Q: The target is a cyclic nucleotide-binding domain-containing protein from Sulfurimonas, and the binder is a nanobody. Each chain is numbered sequentially from its first residue.
Target sequence: MDMSVFEFYDKLEQPAKDFLKMRLHPVEAPADTLLFNQGDVCDSVLFLTSGEIKLTKQTEDNQEELLYTLQAGKQCIVNTASTLSQTPAIATATSTTDITGYILDMYSLQDLTKRSEPYMNYIFSIYTLDCKN
Starting binder sequence: EVQLVESGGGLVQPGGSLRLSCAASGFLFSFYKMAWFRQAPGKEREFVAESRSGGSPNYGASVVGRFTMSRDDSKNTVYLQMNSLRAEDTAVYYCAAPTLFVRISSASYWGQGTLVTVSS

Computed backbone of the complex, before any changes:
């Protein structure tokens, strides 16, 4: 397991790091892989370690709008919000390169947010950045 | 293009067995959870079974102990072995493919279905 690309990881308590070592599962996919559609309810989150993912939204006039591009070392706010709140994703996520990363299930994510203040602060920070944009 | 094609449905007597297959193409099979759903006439679609690569299947309460799901990642195929069939198992059976990140009830890709009729 290599989470060094995530700035928050070094701030975690050792029990939270150990928890992640037990619960994270490696994943990889080629470019142009659909991760989830707008409207899907997510139950797992991706920690992207290499590659790039685009987030797009279908507008009311059936046009496709790019919302943002996710780089390695970031969690996707769309994926994370849908997973934590169990609400429909507001965008479609598709890989634009070959990607690697880790997947964490909803229950492990919920447990982590309840038990790790540094991780909770990180989650709050990604929502704050989205609000400023 | 993603395609899911179910087969193996038919007419069977109560207590009998059938094996359904779902051939998948157009996507990275190991990246997807695979699932079976069914819909009887006039009823809502019901979860039957799900499996991911390397994981043990989960089953709906109405079929646990009677149905067994398996997958063969080398053939991009999932199977549903249905034993001890009952009249209430009569339905169109659908194969579905949500990604690893998506709750199974929100699946984005569905097959056309295969009809199973259990009749004495």
């Amino acid at each position: 397991m290599d989470m060094s690309v995530f700035e928050f990881y070094d701030k975690l308590e050792q029990p939270a790091k150990d928890f992640l070592k037990m619960r994270l599962h490696p994943v990889e996919a080629p470019a142009d892989t659909l991760l989830f559609n707008q409207g899907d309810v997510c139950d797992s989150v991706l920690f992207l370690t290499s590659g790039e993912i685009k987030l797009t939204k279908q507008t009311e006039d059936n046009q496709e709008e790019l919302l943002y591009t996710l780089q390695a070392g970031k969690q996707c706010i769309v994926n994370t919000a849908s997973t934590l709140s169990q609400t429909p994703a507001i965008a479609t996520a598709t890989s634009t390169t070959d990607i690697t990363g880790y997947i964490l299930d909803m229950y492990s994510l919920q447990d982590l947010t309840k038990r790790s203040e540094p991780y909770m602060n990180y989650i709050f920070s990604i929502y704050t950045l989205d609000c400023k944009n | 293009e993603v395609q899911l094609v179910e087969s193996g449905g038919g007419l069977v007597q109560p207590g009998g067995s059938l094996r359904l297959s779902c051939a998948a193409s157009g996507f990275l099979f190991s990246f997807y959870k695979m699932a079976w759903f069914r819909q009887a006439p006039g009823k809502e679609r019901e979860f039957v079974a799900e499996s991911r690569s390397g994981g043990s299947p989960n089953y709906g309460a109405s079929v646990v102990g009677r149905f067994t799901m398996s997958r063969d990642d080398s053939k991009n195929t999932v199977y549903l072995q249905m034993n001890s069939l009952r009249a209430e198992d009569t339905a169109v059976y659908y194969c579905a493919a949500p990604t690893l990140f998506v709750r199974i009830s929100s699946a984005s890709y569905w097959g056309q279905g295969t009809l199973v009729t259990v009749s004495s």
All structures and outcomes here are computed, and no assay has tested them. In the first round the edit is F31T, in CDR1. The parent's F31 lies against A29, T33 and L35 of the target. Does F31T leave the predicted affinity intact?

A: Yes, the predicted affinity stays about the same, so the parent is unchanged. T31 keeps only the contact with target T33, while binder L28 moves from A29 to P30. The lost aromatic contact probably contributes little in this setting.

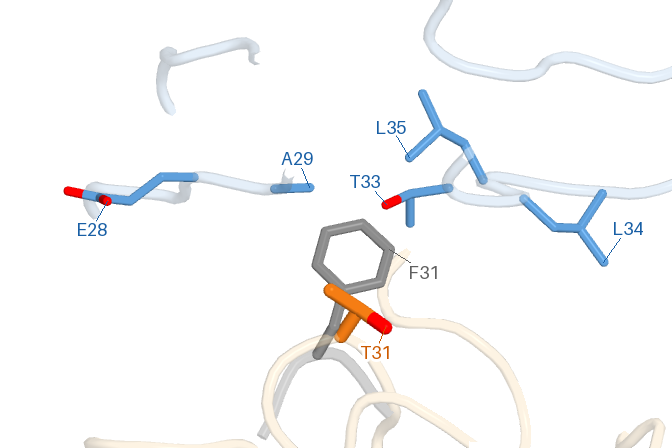
F31T, with the old side chain in gray, the new one in orange and target residues including A29, T33 and L35 in blue. Throughout, dashed lines are the polar contacts of just the one model drawn; the text goes by what most predictions agree on, which may be fewer bonds.

Q: Next is S106G, in CDR3. S106 touches target D40, and its side chain hydrogen-bonds to the backbone of V41. How does the S106G variant bind compared with the parent?

A: It is predicted to bind more tightly, and it becomes the new parent. G106 has no side chain to offer, but its backbone now pairs with the backbone of V41. Nearby, R103 gains a hydrogen bond to target Q86, S108 gains one to D40 through its backbone, and Y109 reaches N37. Those added contacts may outweigh the lost serine bond.

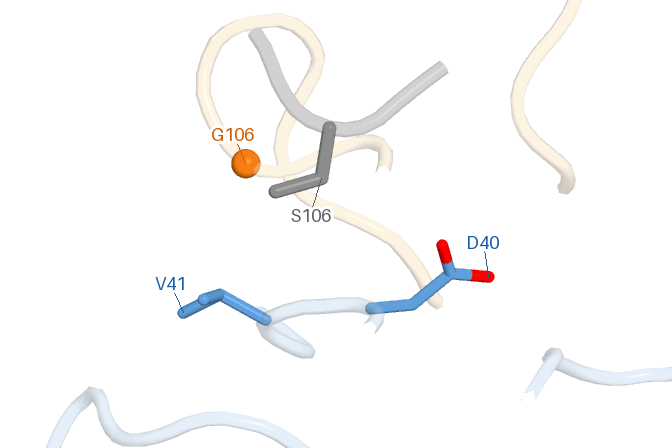
S106G beside target residues D40 and V41.

Q: Now F101V, also in CDR3. F101 sits among target residues L35, S44, V45, L46 and I103, and its backbone bonds to those of D43 and S44. What does F101V do to complex formation?

A: Complex formation is predicted to be strongly disfavoured, and the parent stays. V101 keeps the backbone bonds but touches only F36 and S44 with its side chain. The likely cause is size: valine fills much less of this greasy site than phenylalanine. The hydrogen bonds from S108 to D40 also disappear.

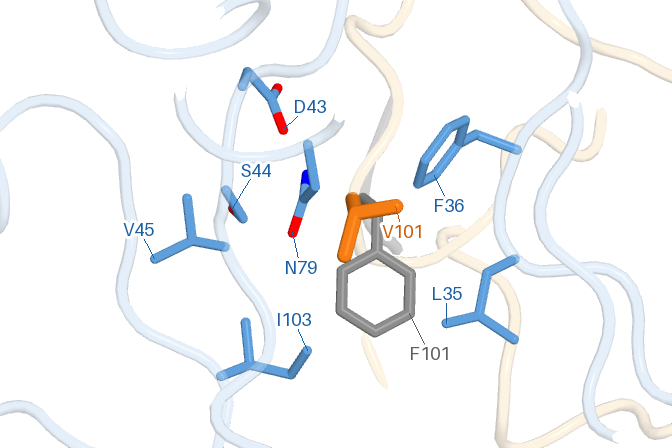
F101V near target residues L35, F36, S44, V45 and I103.

Q: The next round combines three edits: K33N in CDR1, with P98A and F101V in CDR3. K33 forms a salt bridge with target D43, P98 touches nothing on the target, and F101 has the contacts just described. What do they do to affinity?

A: Together they raise it, by prediction, and the triple variant becomes the parent. V101 has the same contacts as in the single edit, and neither N33 nor A98 steadily touches the target. What is new is binder R52, which takes over the salt bridge with D43 and bonds to S44. With K33 gone, R52 may no longer compete with another positive charge for D43. Since F101V alone does badly, the gain depends on its companions, but K33N and P98A are not separated.

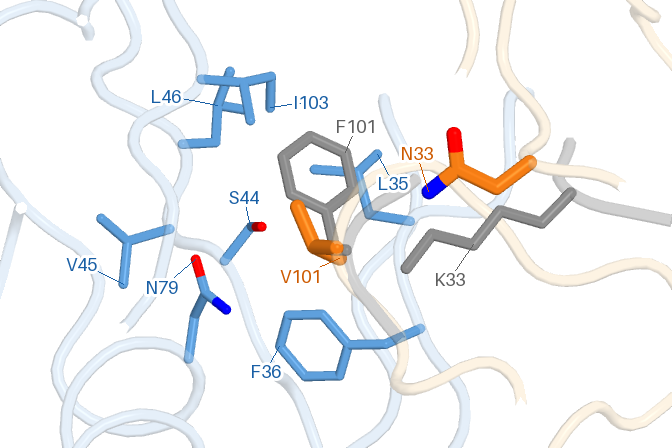
K33N and F101V, with target residues including L35, F36, S44, V45 and I103.

Q: Position 106 returns with G106D. G106 makes only marginal contact with target D40. Does the edit leave the predicted affinity intact?

A: No, it is predicted to increase, and G106D is carried forward. The side chain of D106 hydrogen-bonds to the backbone of V41, which probably helps. The gain comes despite a negative charge placed close to D40's own, and despite the loss of R103's bond to Q86.

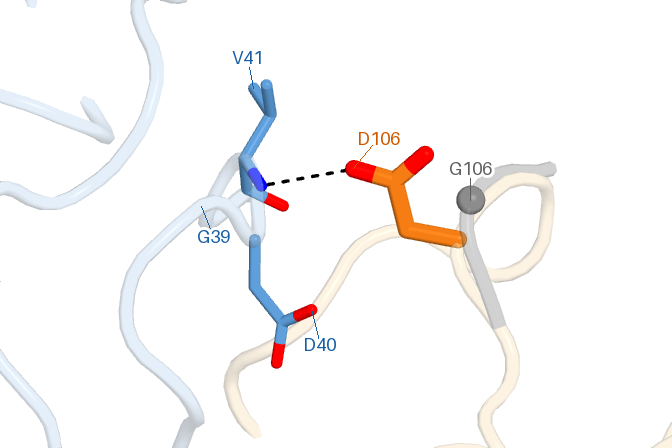
G106D beside target residues G39, D40 and V41.

Q: The next edit is V102E, in CDR3. V102 rests against F36 and D40 of the target. How does the variant bind compared with the parent?

A: Far more weakly, according to the prediction, so the parent stays. The model cannot place E102 with confidence, so there are no new contacts to read. A plausible reason is charge: glutamate puts a negative group where a nonpolar side chain had sat beside F36 and the acidic D40.

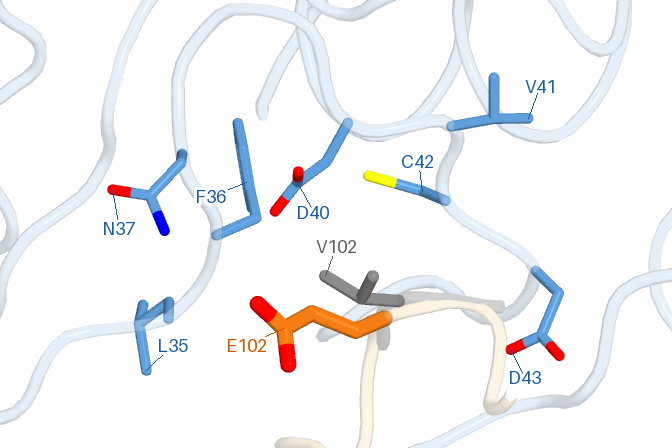
V102E in the target loop containing F36, N37, D40 and V41.

Q: Next door is R103Y. R103 pairs backbone to backbone with target V41, and its side chain lies against V41 and D43. What happens to complex formation?

A: It is predicted to be strongly disfavoured, and the edit is dropped. Y103 keeps the backbone pairing and the contact with D43 but loses the side-chain contact with V41. That loss may contribute, though it looks small for so large a fall.

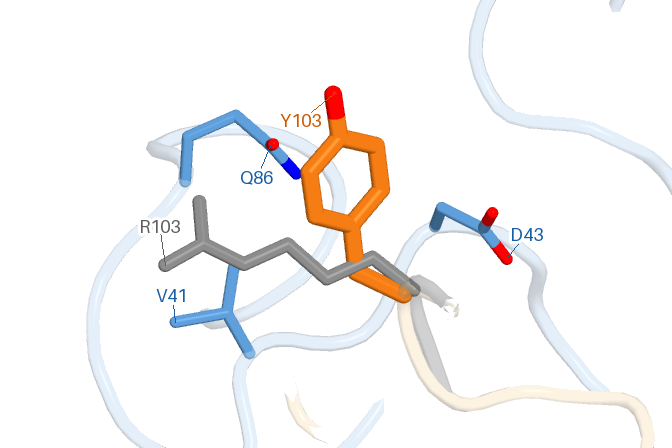
R103Y near target residues V41, D43 and Q86.

Q: Now R52L, in CDR2. R52 holds the salt bridge with target D43 and the hydrogen bond to S44. What does the edit do to affinity?

A: It lowers it, by prediction, and the parent keeps its arginine. L52 has no steady contact with the target. Leucine is uncharged and cannot answer D43's negative charge, which probably explains the drop. S108 gains a bond to N37, but L100 loses its contact with I103.

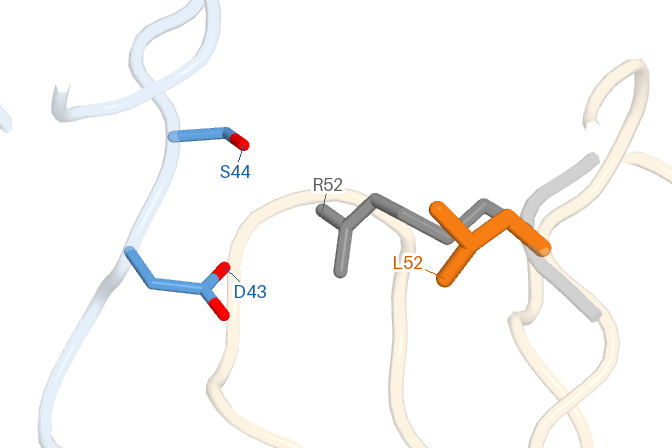
R52L beside target residues D43 and S44.

Q: The following round changes three CDR3 positions: V101I, R103Q and D106E. V101 touches F36 and S44, R103 touches V41 and D43, and D106 bonds to the backbone of V41. Is the predicted affinity left intact?

A: No, it drops sharply, and the parent stands. I101 and Q103 keep their backbone bonds, but I101's side chain shifts to C42 and Q103 loses V41. E106 touches V41 without the hydrogen bond. The longer acidic side chain may not suit that spot, but the three edits cannot be told apart.

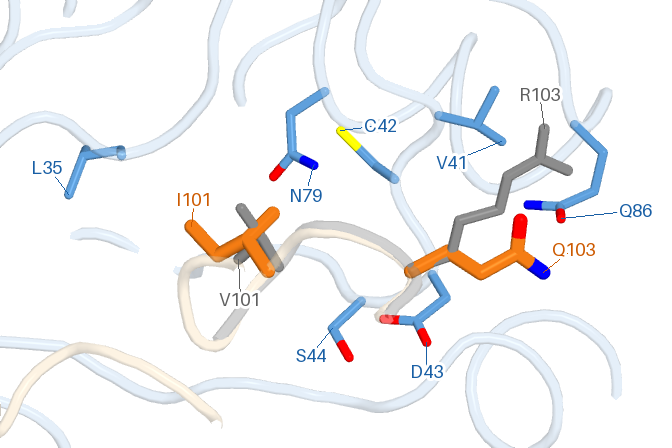
V101I and R103Q, with target residues including V41, C42, D43 and S44.

Q: Another triple edit follows in CDR3: V101F, D106S and S108D. V101 and D106 are as before, and S108 only grazes target N37. How does this variant bind?

A: Much as the parent does, by prediction, so the parent is kept. F101 regains L35, S44, V45, L46 and I103 but keeps only the backbone bond to D43. S106 still bonds to V41's backbone, while D108 bonds to N37 yet sits near the like charge of D40. Gains and losses may simply offset each other.

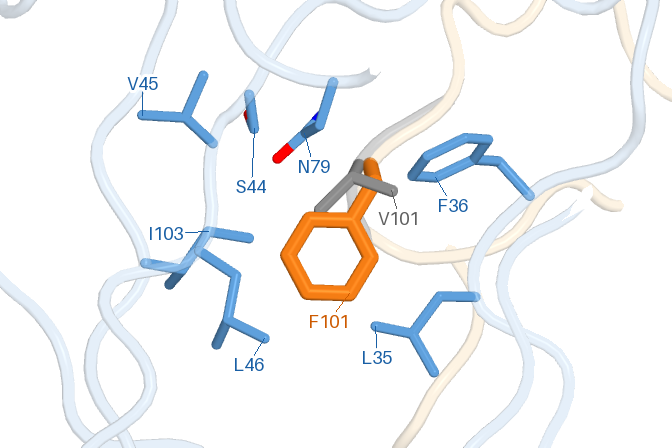
V101F among target residues L35, F36, S44, V45, L46 and I103.

Q: Next come Y32H, in CDR1, and I104V, in CDR3. Y32 has no steady target contact, and I104 has at most a glancing one with D43. What do they do to complex formation?

A: It is predicted to be favoured, and both edits are carried forward. Neither H32 nor V104 steadily touches the target. The one new contact is V101 reaching V45. The contacts do not explain the gain well, nor show which edit matters.

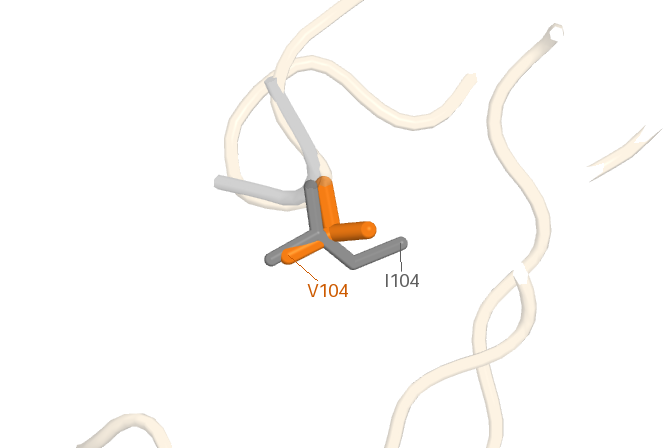
I104V, with no target residue close enough to be drawn.

Q: The edit is now S108A, in CDR3, where S108 still only grazes target N37. What does it do to affinity?

A: It leaves it about unchanged, by prediction, and the parent stays. A108 has no steady contact. Little was there to lose, which fits the result.

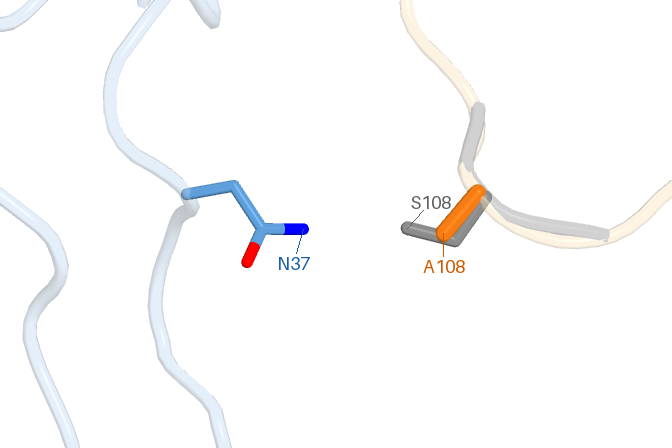
S108A near target residue N37.

Q: In CDR2, G54T replaces a glycine that barely reaches target H25. Does the predicted affinity stay intact?

A: Yes, it is about the same, and the edit is not adopted. T54 does lie against H25, but this extra contact, probably at the edge of the interface, seems to add little.

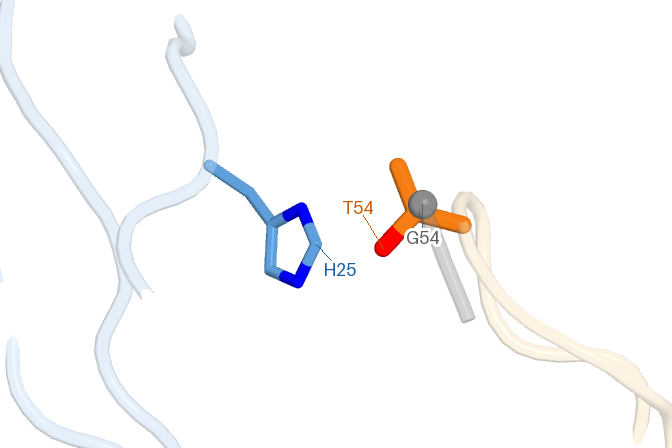
G54T beside target residue H25.

Q: The next round joins F31M, R52I and D106S. F31 now touches V27, A29, T33 and L35; R52 bonds to D43 and S44; D106 touches D40 and bonds to V41's backbone. How does the variant bind?

A: Far more weakly than the parent, by prediction, so it is rejected. M31 keeps only A29, I52 has no steady contact, and S106 barely reaches D40 and V41. Losing the charge that pairs with D43 is a likely part of the fall, but the shares of the three edits are unknown.

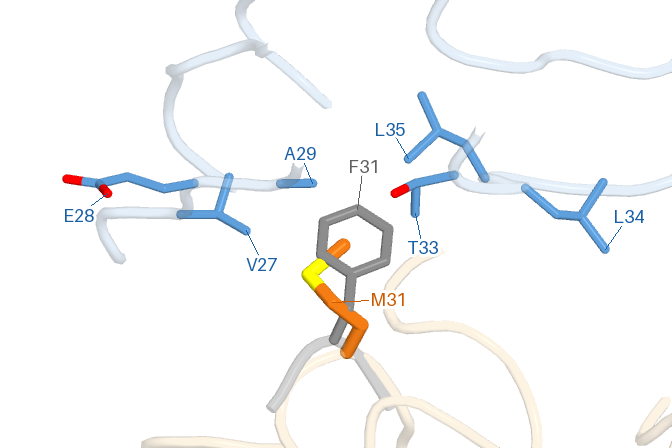
F31M near target residues V27, A29, T33 and L35.

Q: Position 103 comes up again with R103I. R103 still has its backbone pairing with V41 and its side-chain contacts with V41 and D43. What happens to complex formation?

A: It is predicted to be essentially unaffected, and the parent remains. I103 of the binder keeps every one of those contacts. The arginine's charge therefore seems dispensable here.

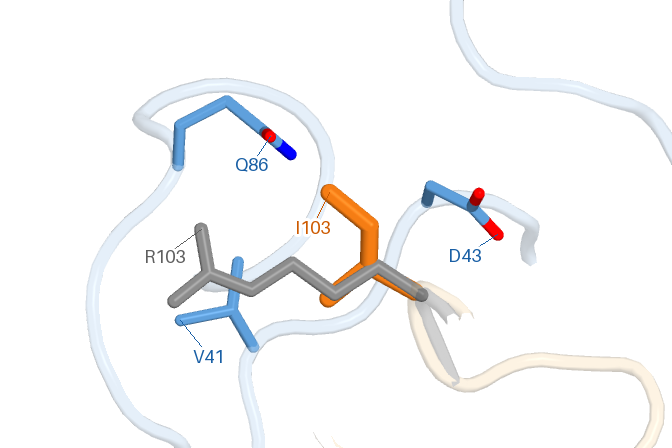
R103I near target residues V41, D43 and Q86.

Q: This round pairs L28H with F31T, both in CDR1. L28 lies against target A29, and F31 against V27, A29, T33 and L35. What do they do to affinity?

A: They lower it, by prediction, and the parent is unchanged. H28 moves to P30 and T31 keeps only A29, although T99 gains L34 and L100 gains L35. Replacing two greasy side chains with more polar ones probably weakens this nonpolar patch, but the pair does not show which edit costs more.

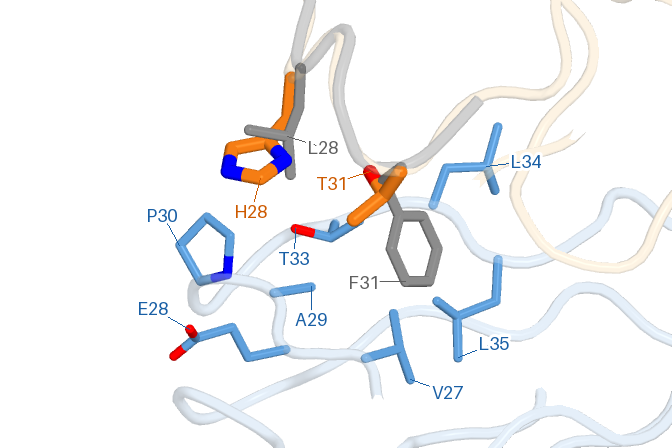
L28H and F31T, with target residues including V27, A29, P30, T33 and L35.

Q: Which design stands as the best, and what does this target want from a binder?

A: The best is the parent that emerged from the Y32H and I104V round. It carries Y32H, K33N, P98A, F101V, I104V and S106D, and is predicted to bind far better than the start.
Final binder sequence: EVQLVESGGGLVQPGGSLRLSCAASGFLFSFHNMAWFRQAPGKEREFVAESRSGGSPNYGASVVGRFTMSRDDSKNTVYLQMNSLRAEDTAVYYCAAATLVVRVSDASYWGQGTLVTVSS

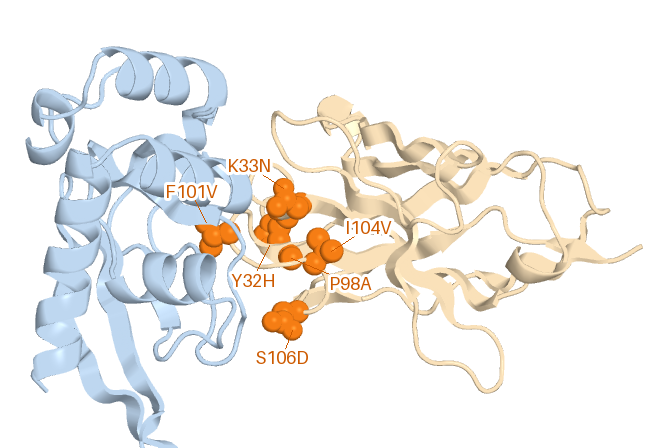
The whole final complex, target pale blue and binder pale orange, with the side chains that differ from the start as orange spheres.

Q: And the lessons, position by position?

A: The predictions favor a CDR3 that runs along the target's 35 to 46 stretch, with a positive charge from CDR2 beside it. Position 52 wants arginine, to pair with D43; leucine there costs affinity. Position 102 wants a small nonpolar side chain against F36 and D40, and glutamate should be avoided. Position 103 accepts arginine or isoleucine, both of which touch V41, but not tyrosine.

Position 101 depends on its surroundings. Valine does badly alone but well alongside N33 and A98, and phenylalanine does about as well in a later combination. At position 106, glycine improves on serine and aspartate improves on glycine, so a hydrogen bond to V41 is not the whole story. Glutamate there appears only in a poor combination, so the case against it is tentative.

In CDR1, nonpolar side chains at 28 and 31 suit the patch around A29 and L35. Threonine at 31 is tolerated in the starting design, but its pairing with histidine at 28 is not. Positions 54 and 108 matter little in the single edits tried. The benefit of H32 with V104 remains unexplained.